# Substitutions in a nanobody against a KTSC domain protein

The binder covers a face of β-strands on its target, a KTSC domain-containing protein from Hyphomicrobiales, together with the adjoining loops and the N-terminal segment. All structures and effects on binding described here are computational predictions, not measurements.

Target sequence: MSIPDRELETSPLGGAITRDGQTVTVHIYRFAYTEDEWTLEVVGIDRSHIVWDETFESDLDAYEAFERAVAKDGIRSLTEDAPAGH

Starting nanobody (VHH) sequence: QVQLVESGGGLVQPGGSLRLSCAASGFNFRPGIMNWVRQPPGKGLEWVSGILSGGGSSTYADSVEGRFTIIRDNDKKMVYLQMTSLKTEDTAVYYCAREEGDAGSGRISGIEVEGQGTQVTVSS

The two are predicted to dock like this:
């Protein structure tokens, strides 16, 4: 089956991010060629995928939500439990 | 094991509305893309719509844009397709389908149809 027009746009603000000696991968993305809100997903050190229930108007807002979570709860808290939505 | 159970189909008149549901289990539901595909009588599968894990980004086939809305509820592991202004050409078996691969990294491997589907018949 053909899969037309499902190209993703990923933000350069994401990527491998190291804090306190631990590295996670931050993905910030949406469908390409849209003005849709951004999805924030983090692949934690245990390879779990943590997806925020909220979406973000800008990729910077998504990145700042990641930084707030790390600042509040530490990078090791990014495991199977996704943060609660707002 | 992966299960996708579609429901909500039926017989409607042109111009009518239906809401399809898809209950998911047996896989990590929150990441990735969920899709609706359909199979019209005597034809192959046709992609209808897709939605990202956060629910804030969705896309549609040209033939349904403006008439169909895809909705996702990650807490309930549900996907919905709200259909309005139905046409006879929308007659098909509708399947909910997950996307394989790592959508966050931009790697999309393909759509897998797992369920039995739900029949939508639009007829006068």
């Amino acid at each position: 089956m053909s899969i037309p027009d499902r190209e993703l746009e990923t933000s350069p603000l994401g990527g491998a991010i190291t804090r306190d000696g631990q590295t996670v991968t931050v993905h910030i993305y949406r469908f390409a060629y849209t003005e849709d809100e951004w999805t924030l997903e983090v692949v934690g050190i245990d390879r779990s995928h943590i997806v925020w229930d909220e979406t973000f108007e800008s990729d910077l807002d998504a990145y700042e939500a990641f930084e707030r979570a790390v600042a509040k709860d530490g990078i090791r808290s990014l495991t199977e439990d996704a943060p609660a939505g707002h | 094991q992966v299960q996708l159970v579609e429901s909500g189909g039926g017989l409607v008149q042109p111009g009518g509305s239906l809401r399809l549901s898809c209950a998911a289990s047996g896989f990590n539901f929150r990441p990735g893309i969920m899709n609706w595909v359909r199979q019209p009588p005597g034809k192959g599968l046709e992609w209808v719509s897709g939605i990202l894990s956060g629910g804030g980004s969705s896309t549609y086939a040209d033939s349904v844009e403006g008439r169909f809305t895809i909705i996702r509820d990650n807490d309930k592991k549900m996907v919905y397709l709200q259909m309005t202004s139905l046409k006879t050409e929308d007659t098909a078996v509708y399947y909910c389908a997950r996307e394989e691969g790592d959508a966050g990294s931009g790697r999309i491997s393909g759509i897998e149809v797992e369920g039995q589907g739900t029949q939508v018949t639009v007829s006068s």

Numbering runs sequentially along each chain and follows no antibody scheme. In the starting complex, binder Leu52 lies against target Leu8, Tyr29, Arg30 and Phe31, while binder Ser57 and Ser58 meet the target loop carrying Asp36. Binder Val37, Leu45, Trp47 and Ile111 receive the target's N-terminal segment. Salt bridges join binder Glu99 to target Arg6 and binder Arg30 to target Asp53. Each candidate is made from the current lead, initially the starting design, and compared with it.

## The strand face and its adjoining loops

With Ser53Phe, in the binder's second complementarity-determining region (CDR2), predicted binding holds steady. The serine's hydrogen bond to target Tyr29 gives way to ring contacts with target Val51 and Asp53. Binder Arg30 loses its salt bridge, and binder Pro31 and Leu52 part from target His49 and Leu8, respectively. Gains and losses may cancel, and the substitution is not kept.

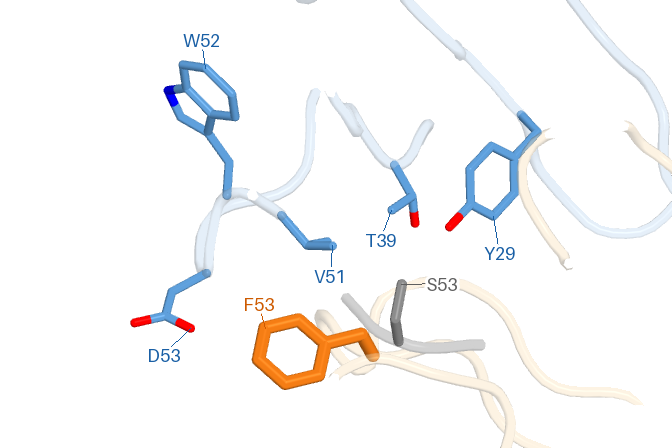
Ser53Phe is shown with the old side chain in gray, the new one in orange, and target Tyr29, Val51, Asp53 and their neighbours in blue. Dashes in these pictures mark polar contacts in a single prediction; the discussion ignores those that don't recur across predictions.

In the Ser58Lys variant, modelled recognition of the target is about the same. Both residues hydrogen-bond to target Asp36 through the binder's backbone, which probably explains why the side chain matters little. The added positive charge forms no salt bridge with that aspartate, and Ser58 stays.

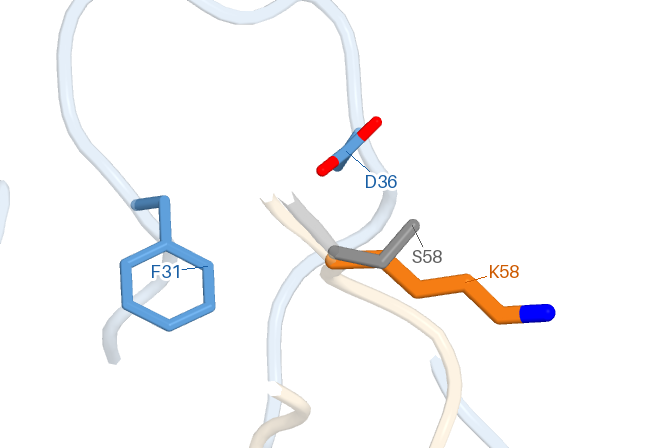
Ser58Lys is shown beside target Phe31 and Asp36.

All told, the Ser105Leu variant, altered in CDR3, is expected to bind the target no differently. Serine only grazes target His27, whereas leucine rests against it. The fuller contact brings no evident benefit, so the starting design remains the current lead.

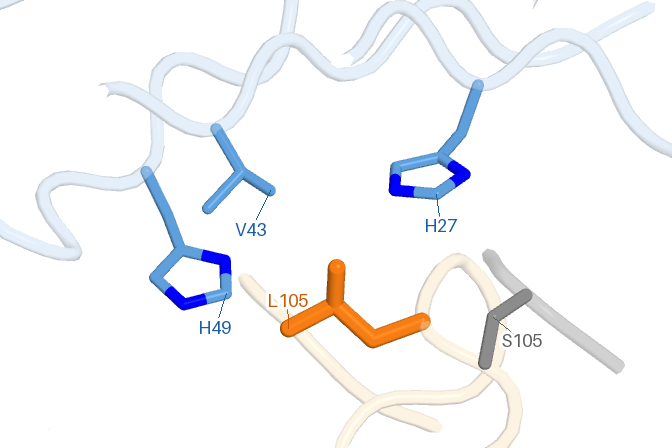
Ser105Leu appears with target His27, Val43 and His49.

Predicted binding worsens with Gly54Asn in CDR2. Glycine sits at the edge of contact with target Thr39, Asp53 and Thr55. Asparagine presses against Thr39 and hydrogen-bonds to it and to the backbone of target Trp52. However, binder Leu52 loses target Leu8, and binder Ser53 loses its bond to target Tyr29. Fitting a side chain here may displace the loop, at a cost that outweighs both the new bonds and the separation of binder Asp75 from the like-charged target Asp53. Gly54 is retained.

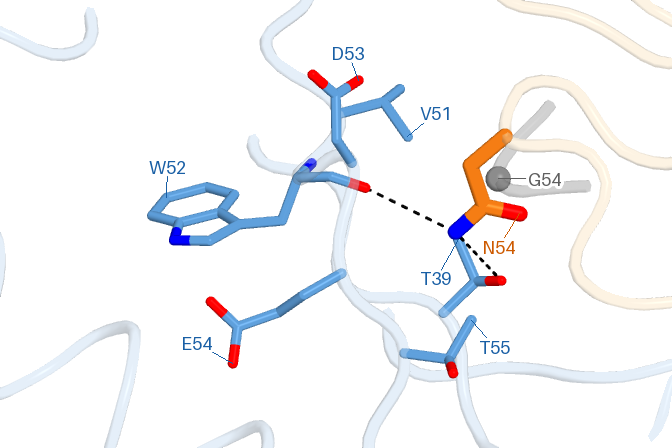
Gly54Asn is drawn with target Thr39, Trp52, Asp53 and Thr55.

## Around target Leu8, Tyr29 and Phe31

In the Gly101Ile variant, computed recognition of the target is better. This CDR3 glycine has no consistent target contact, while isoleucine reaches target Leu8 and Tyr29. Covering these largely nonpolar side chains plausibly accounts for the gain, and a branched residue may also limit the loop's flexibility. Although binder Pro31 loses touch with target His49, this candidate becomes the current lead.

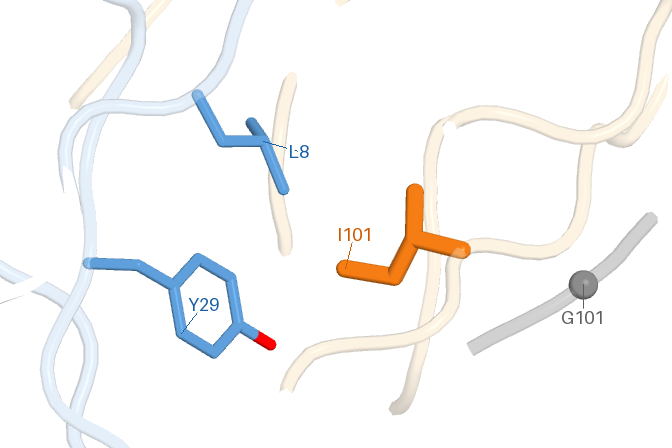
Gly101Ile is shown beside target Leu8 and Tyr29.

Overall, the Gly106Trp variant is predicted to bind about as strongly as the current lead. Glycine skims target Leu8 and Thr10, whereas the indole lies against target Leu8, His27 and Tyr29. Binder Ala103 gives up His27 and Tyr29, so the tryptophan seems mainly to take over surface already covered. Elsewhere, binder Pro31 regains target His49 and binder Arg30 leaves target Val51. The substitution is not carried forward.

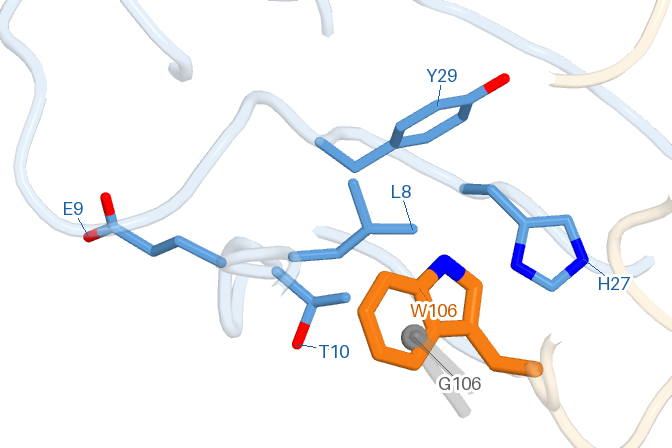
Gly106Trp is shown with target Leu8, Thr10, His27 and Tyr29, with the old binder overlaid on the new pose.

For Ser57Met in CDR2, the computed verdict is weaker binding. Serine fits against target Arg30 and Asp36, hydrogen-bonding to Asp36 and to the backbone of target Phe31. Methionine still touches Asp36 but makes neither bond, and the neighbouring backbone bond from binder Ser58 also disappears. A small hydroxyl side chain appears to suit this polar niche better than a long nonpolar one. Renewed contact between binder Pro31 and target His49 does not make up the difference, and Ser57 stays.

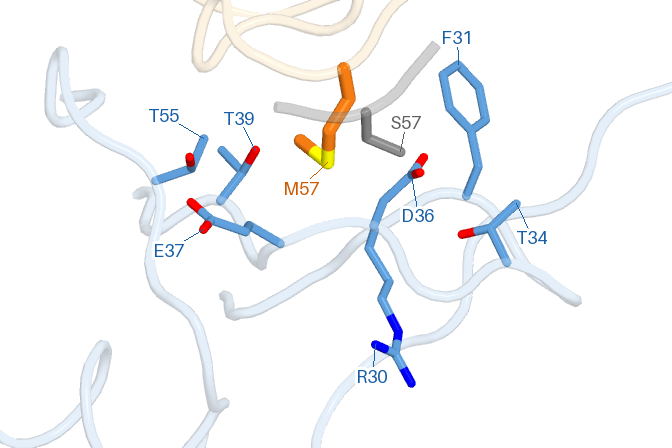
Ser57Met appears with target Arg30, Phe31, Asp36 and nearby residues.

In the Ile108Phe variant, recognition of the target is predicted to improve. Isoleucine at this CDR3 position touches target Arg6 and Leu8, and phenylalanine keeps both while extending to target Phe31. The added aromatic contact likely outweighs the accompanying losses: binder Ile33 leaves Phe31, binder Arg30 leaves target Val51, and binder Asn35 no longer hydrogen-bonds to Arg6. Phe108 joins Ile101 in the current lead.

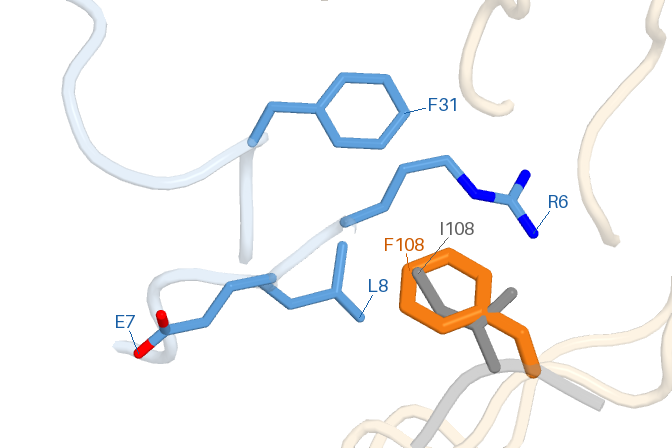
Ile108Phe is drawn with target Arg6, Glu7, Leu8 and Phe31.

## The centre of the face and the target's N terminus

All told, the Leu52Val variant is expected to bind far more weakly. Leucine spans target Leu8, Tyr29, Arg30 and Phe31, but the shorter valine reaches only Tyr29 and Phe31, probably leaving the centre underfilled. Binder Ser53, whose backbone bonds to target Thr39 in the current lead, exchanges that bond for one to Tyr29, and binder Ile33 returns to Phe31. The candidate is set aside.

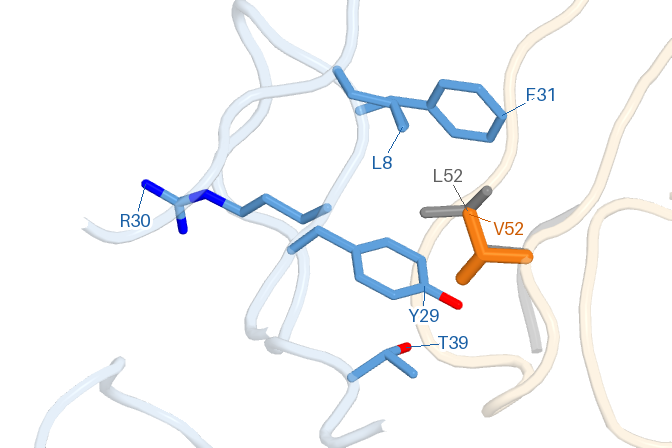
Leu52Val is shown among target Leu8, Tyr29, Arg30, Phe31 and Thr39.

Predicted binding worsens sharply with Ile111Glu, near the end of CDR3. Both side chains lie against target Met1 and Ile3, and binder Ile33 and Asn35 even recover their contacts with target Phe31 and Arg6. Contacts alone therefore do not explain the drop. A likely cause is the cost of stripping water from a carboxylate to place it against nonpolar side chains. Ile111 is kept.

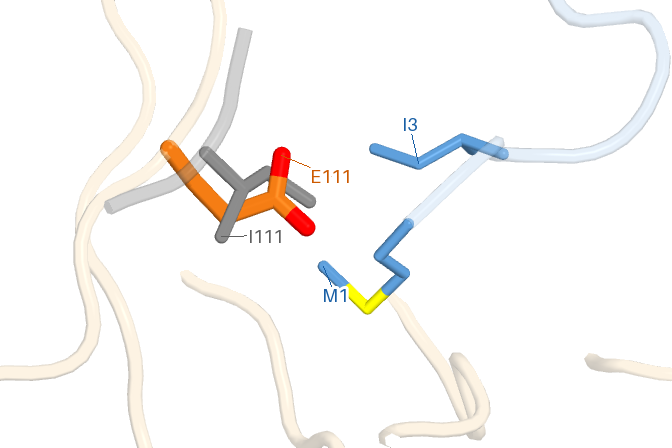
Ile111Glu appears beside target Met1 and Ile3.

In the Leu52Phe variant, modelled recognition is much poorer. The ring meets the same target residues as leucine, and binder Ile33 regains target Phe31, but the backbone bond from binder Ser53 to target Thr39 is lost. Valine loses that bond too, which suggests that the site needs leucine's particular size and shape to seat CDR2. The current lead is unchanged.

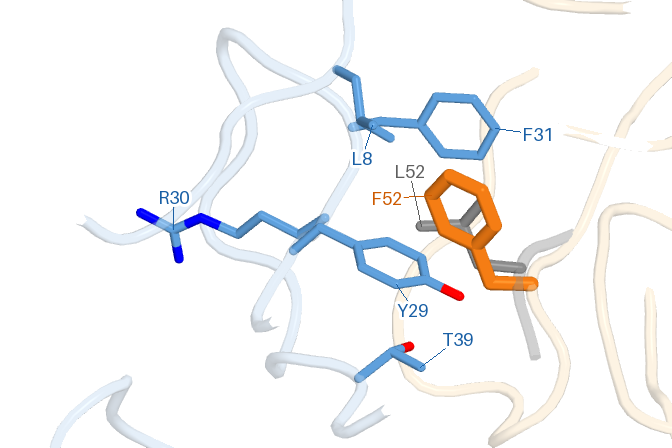
Leu52Phe is drawn among target Leu8, Tyr29, Arg30, Phe31 and Thr39.

## Beside target Thr39 and Val51

On balance, the Ser53Pro variant is predicted to bind more strongly. Proline preserves the backbone hydrogen bond to target Thr39 and sets its ring against target Tyr29 and Val51. It thus adds compact nonpolar contact, and its restricted backbone may help hold CDR2 in the bound shape. Pro53 is carried forward with Ile101 and Phe108.

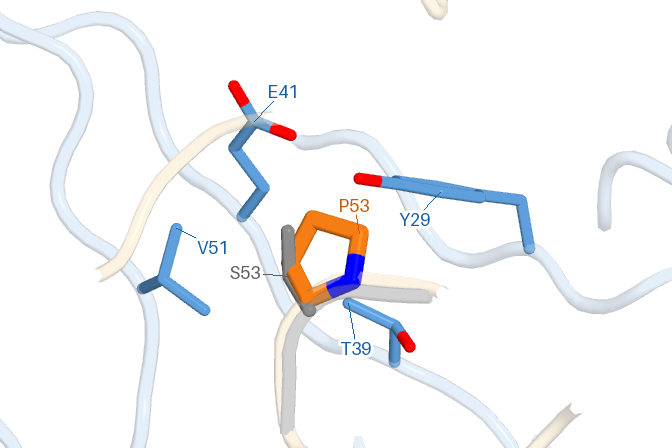
Ser53Pro is shown with target Tyr29, Thr39, Glu41 and Val51.

With Pro53Arg in the binder, computed binding declines. Arginine keeps the backbone bond to target Thr39 and the contact with target Val51 but loses target Tyr29, while binder Pro31 separates from target His49. No salt bridge forms with nearby target Glu41. Together with the neutral result for phenylalanine in an earlier background, this suggests that fit matters more here than bulk. Pro53 stays.

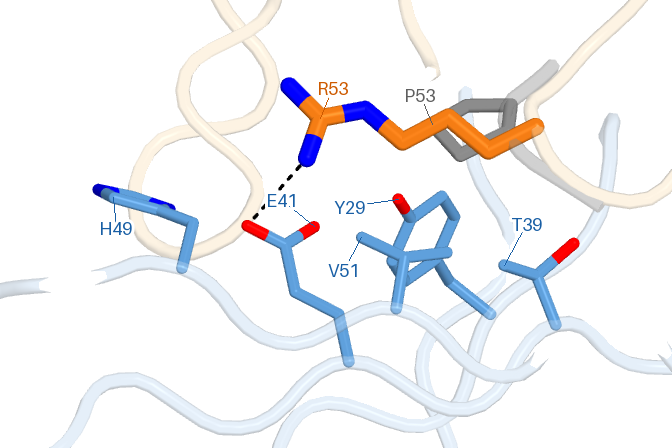
Pro53Arg appears with target Tyr29, Thr39, Glu41, His49 and Val51.

## The flanks of the interface

In the Phe108Trp variant, predicted recognition of the target is poorer. Tryptophan touches target Arg6, Leu8 and Phe31 just as phenylalanine does, so the contacts offer no explanation. The larger indole may fit the space less comfortably, and Phe108 is retained.

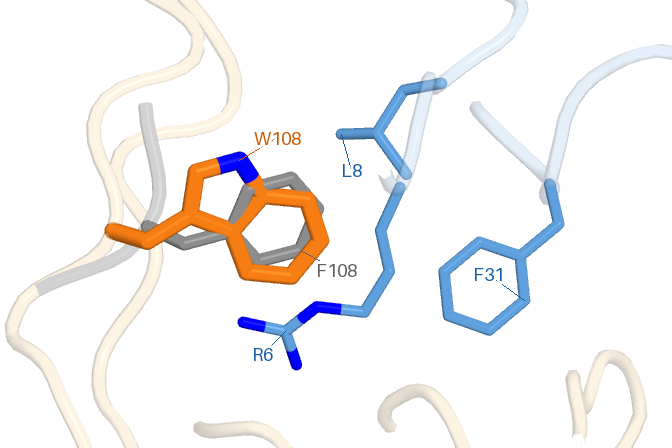
Phe108Trp is drawn beside target Arg6, Leu8 and Phe31.

All told, the variant with Arg30Asn in the binder's CDR1 is expected to bind much as the current lead does. The arginine forms a salt bridge with target Asp53 and touches target Ala84, whereas asparagine only brushes target Val51 and Asp53. Binder Pro53 gains packing against target Thr39, and binder Pro31 loses Val51. The salt bridge may contribute little, as is common for ion pairs near water. The substitution is not adopted.

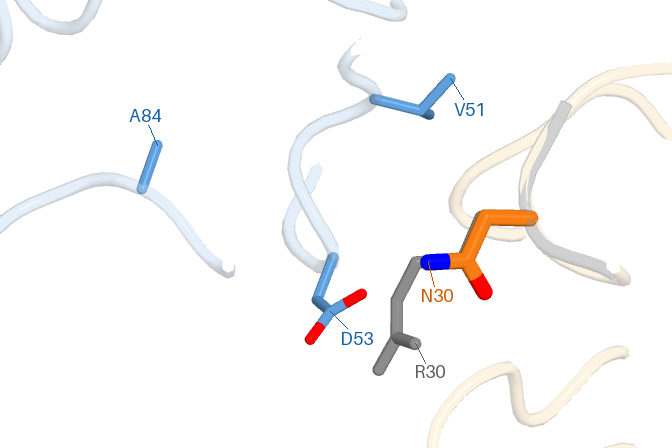
Binder Arg30Asn is shown with target Val51, Asp53 and Ala84.

For Ile111Ser, the predicted verdict is weaker binding. Isoleucine nestles against target Met1 and Ile3, which the small, polar serine hardly reaches. The decline is milder than with glutamate, consistent with lost nonpolar contact being costly and a buried charge costlier still. Ile111 remains.

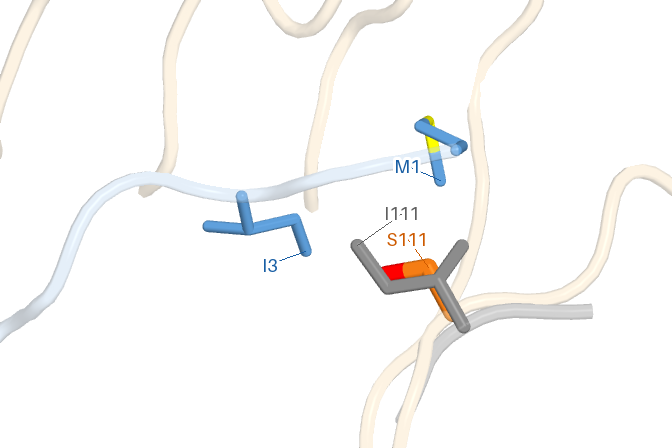
Ile111Ser appears beside target Met1 and Ile3.

## The interface as a whole

The best design overall carries Ser53Pro, Gly101Ile and Ile108Phe. Its predicted binding is far better than that of the starting design, and its interface is modelled with confidence.

Final sequence: QVQLVESGGGLVQPGGSLRLSCAASGFNFRPGIMNWVRQPPGKGLEWVSGILPGGGSSTYADSVEGRFTIIRDNDKKMVYLQMTSLKTEDTAVYYCAREEIDAGSGRFSGIEVEGQGTQVTVSS

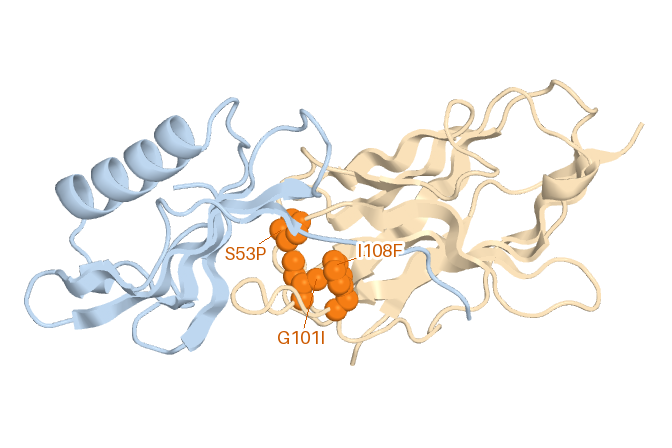
The whole final complex is shown with the target in pale blue, the binder in pale orange, and the side chains that differ from the start as orange spheres.

The predictions favor a binder that covers the target's Leu8, Tyr29 and Phe31 surface with nonpolar side chains of closely matched size. On the binder, this means leucine at 52 rather than valine or phenylalanine, phenylalanine at 108 rather than isoleucine or tryptophan, and a compact proline at 53. Isoleucine is favored over glycine at 101, although it is not among the steady contacts in the final model, so its role there is less certain.

Around this core, the predictions favor a hydrogen-bonding serine at binder position 57 for the target's Asp36 loop, glycine over asparagine at 54, and a hydrophobic isoleucine at 111 against target Met1 and Ile3. The substitutions tried at binder positions 30, 58, 105 and 106 make little predicted difference, so an added contact or charge is not enough by itself. The changes most clearly to avoid are resizing binder Leu52 and placing a negative charge against the nonpolar side chains of the target's N-terminal segment.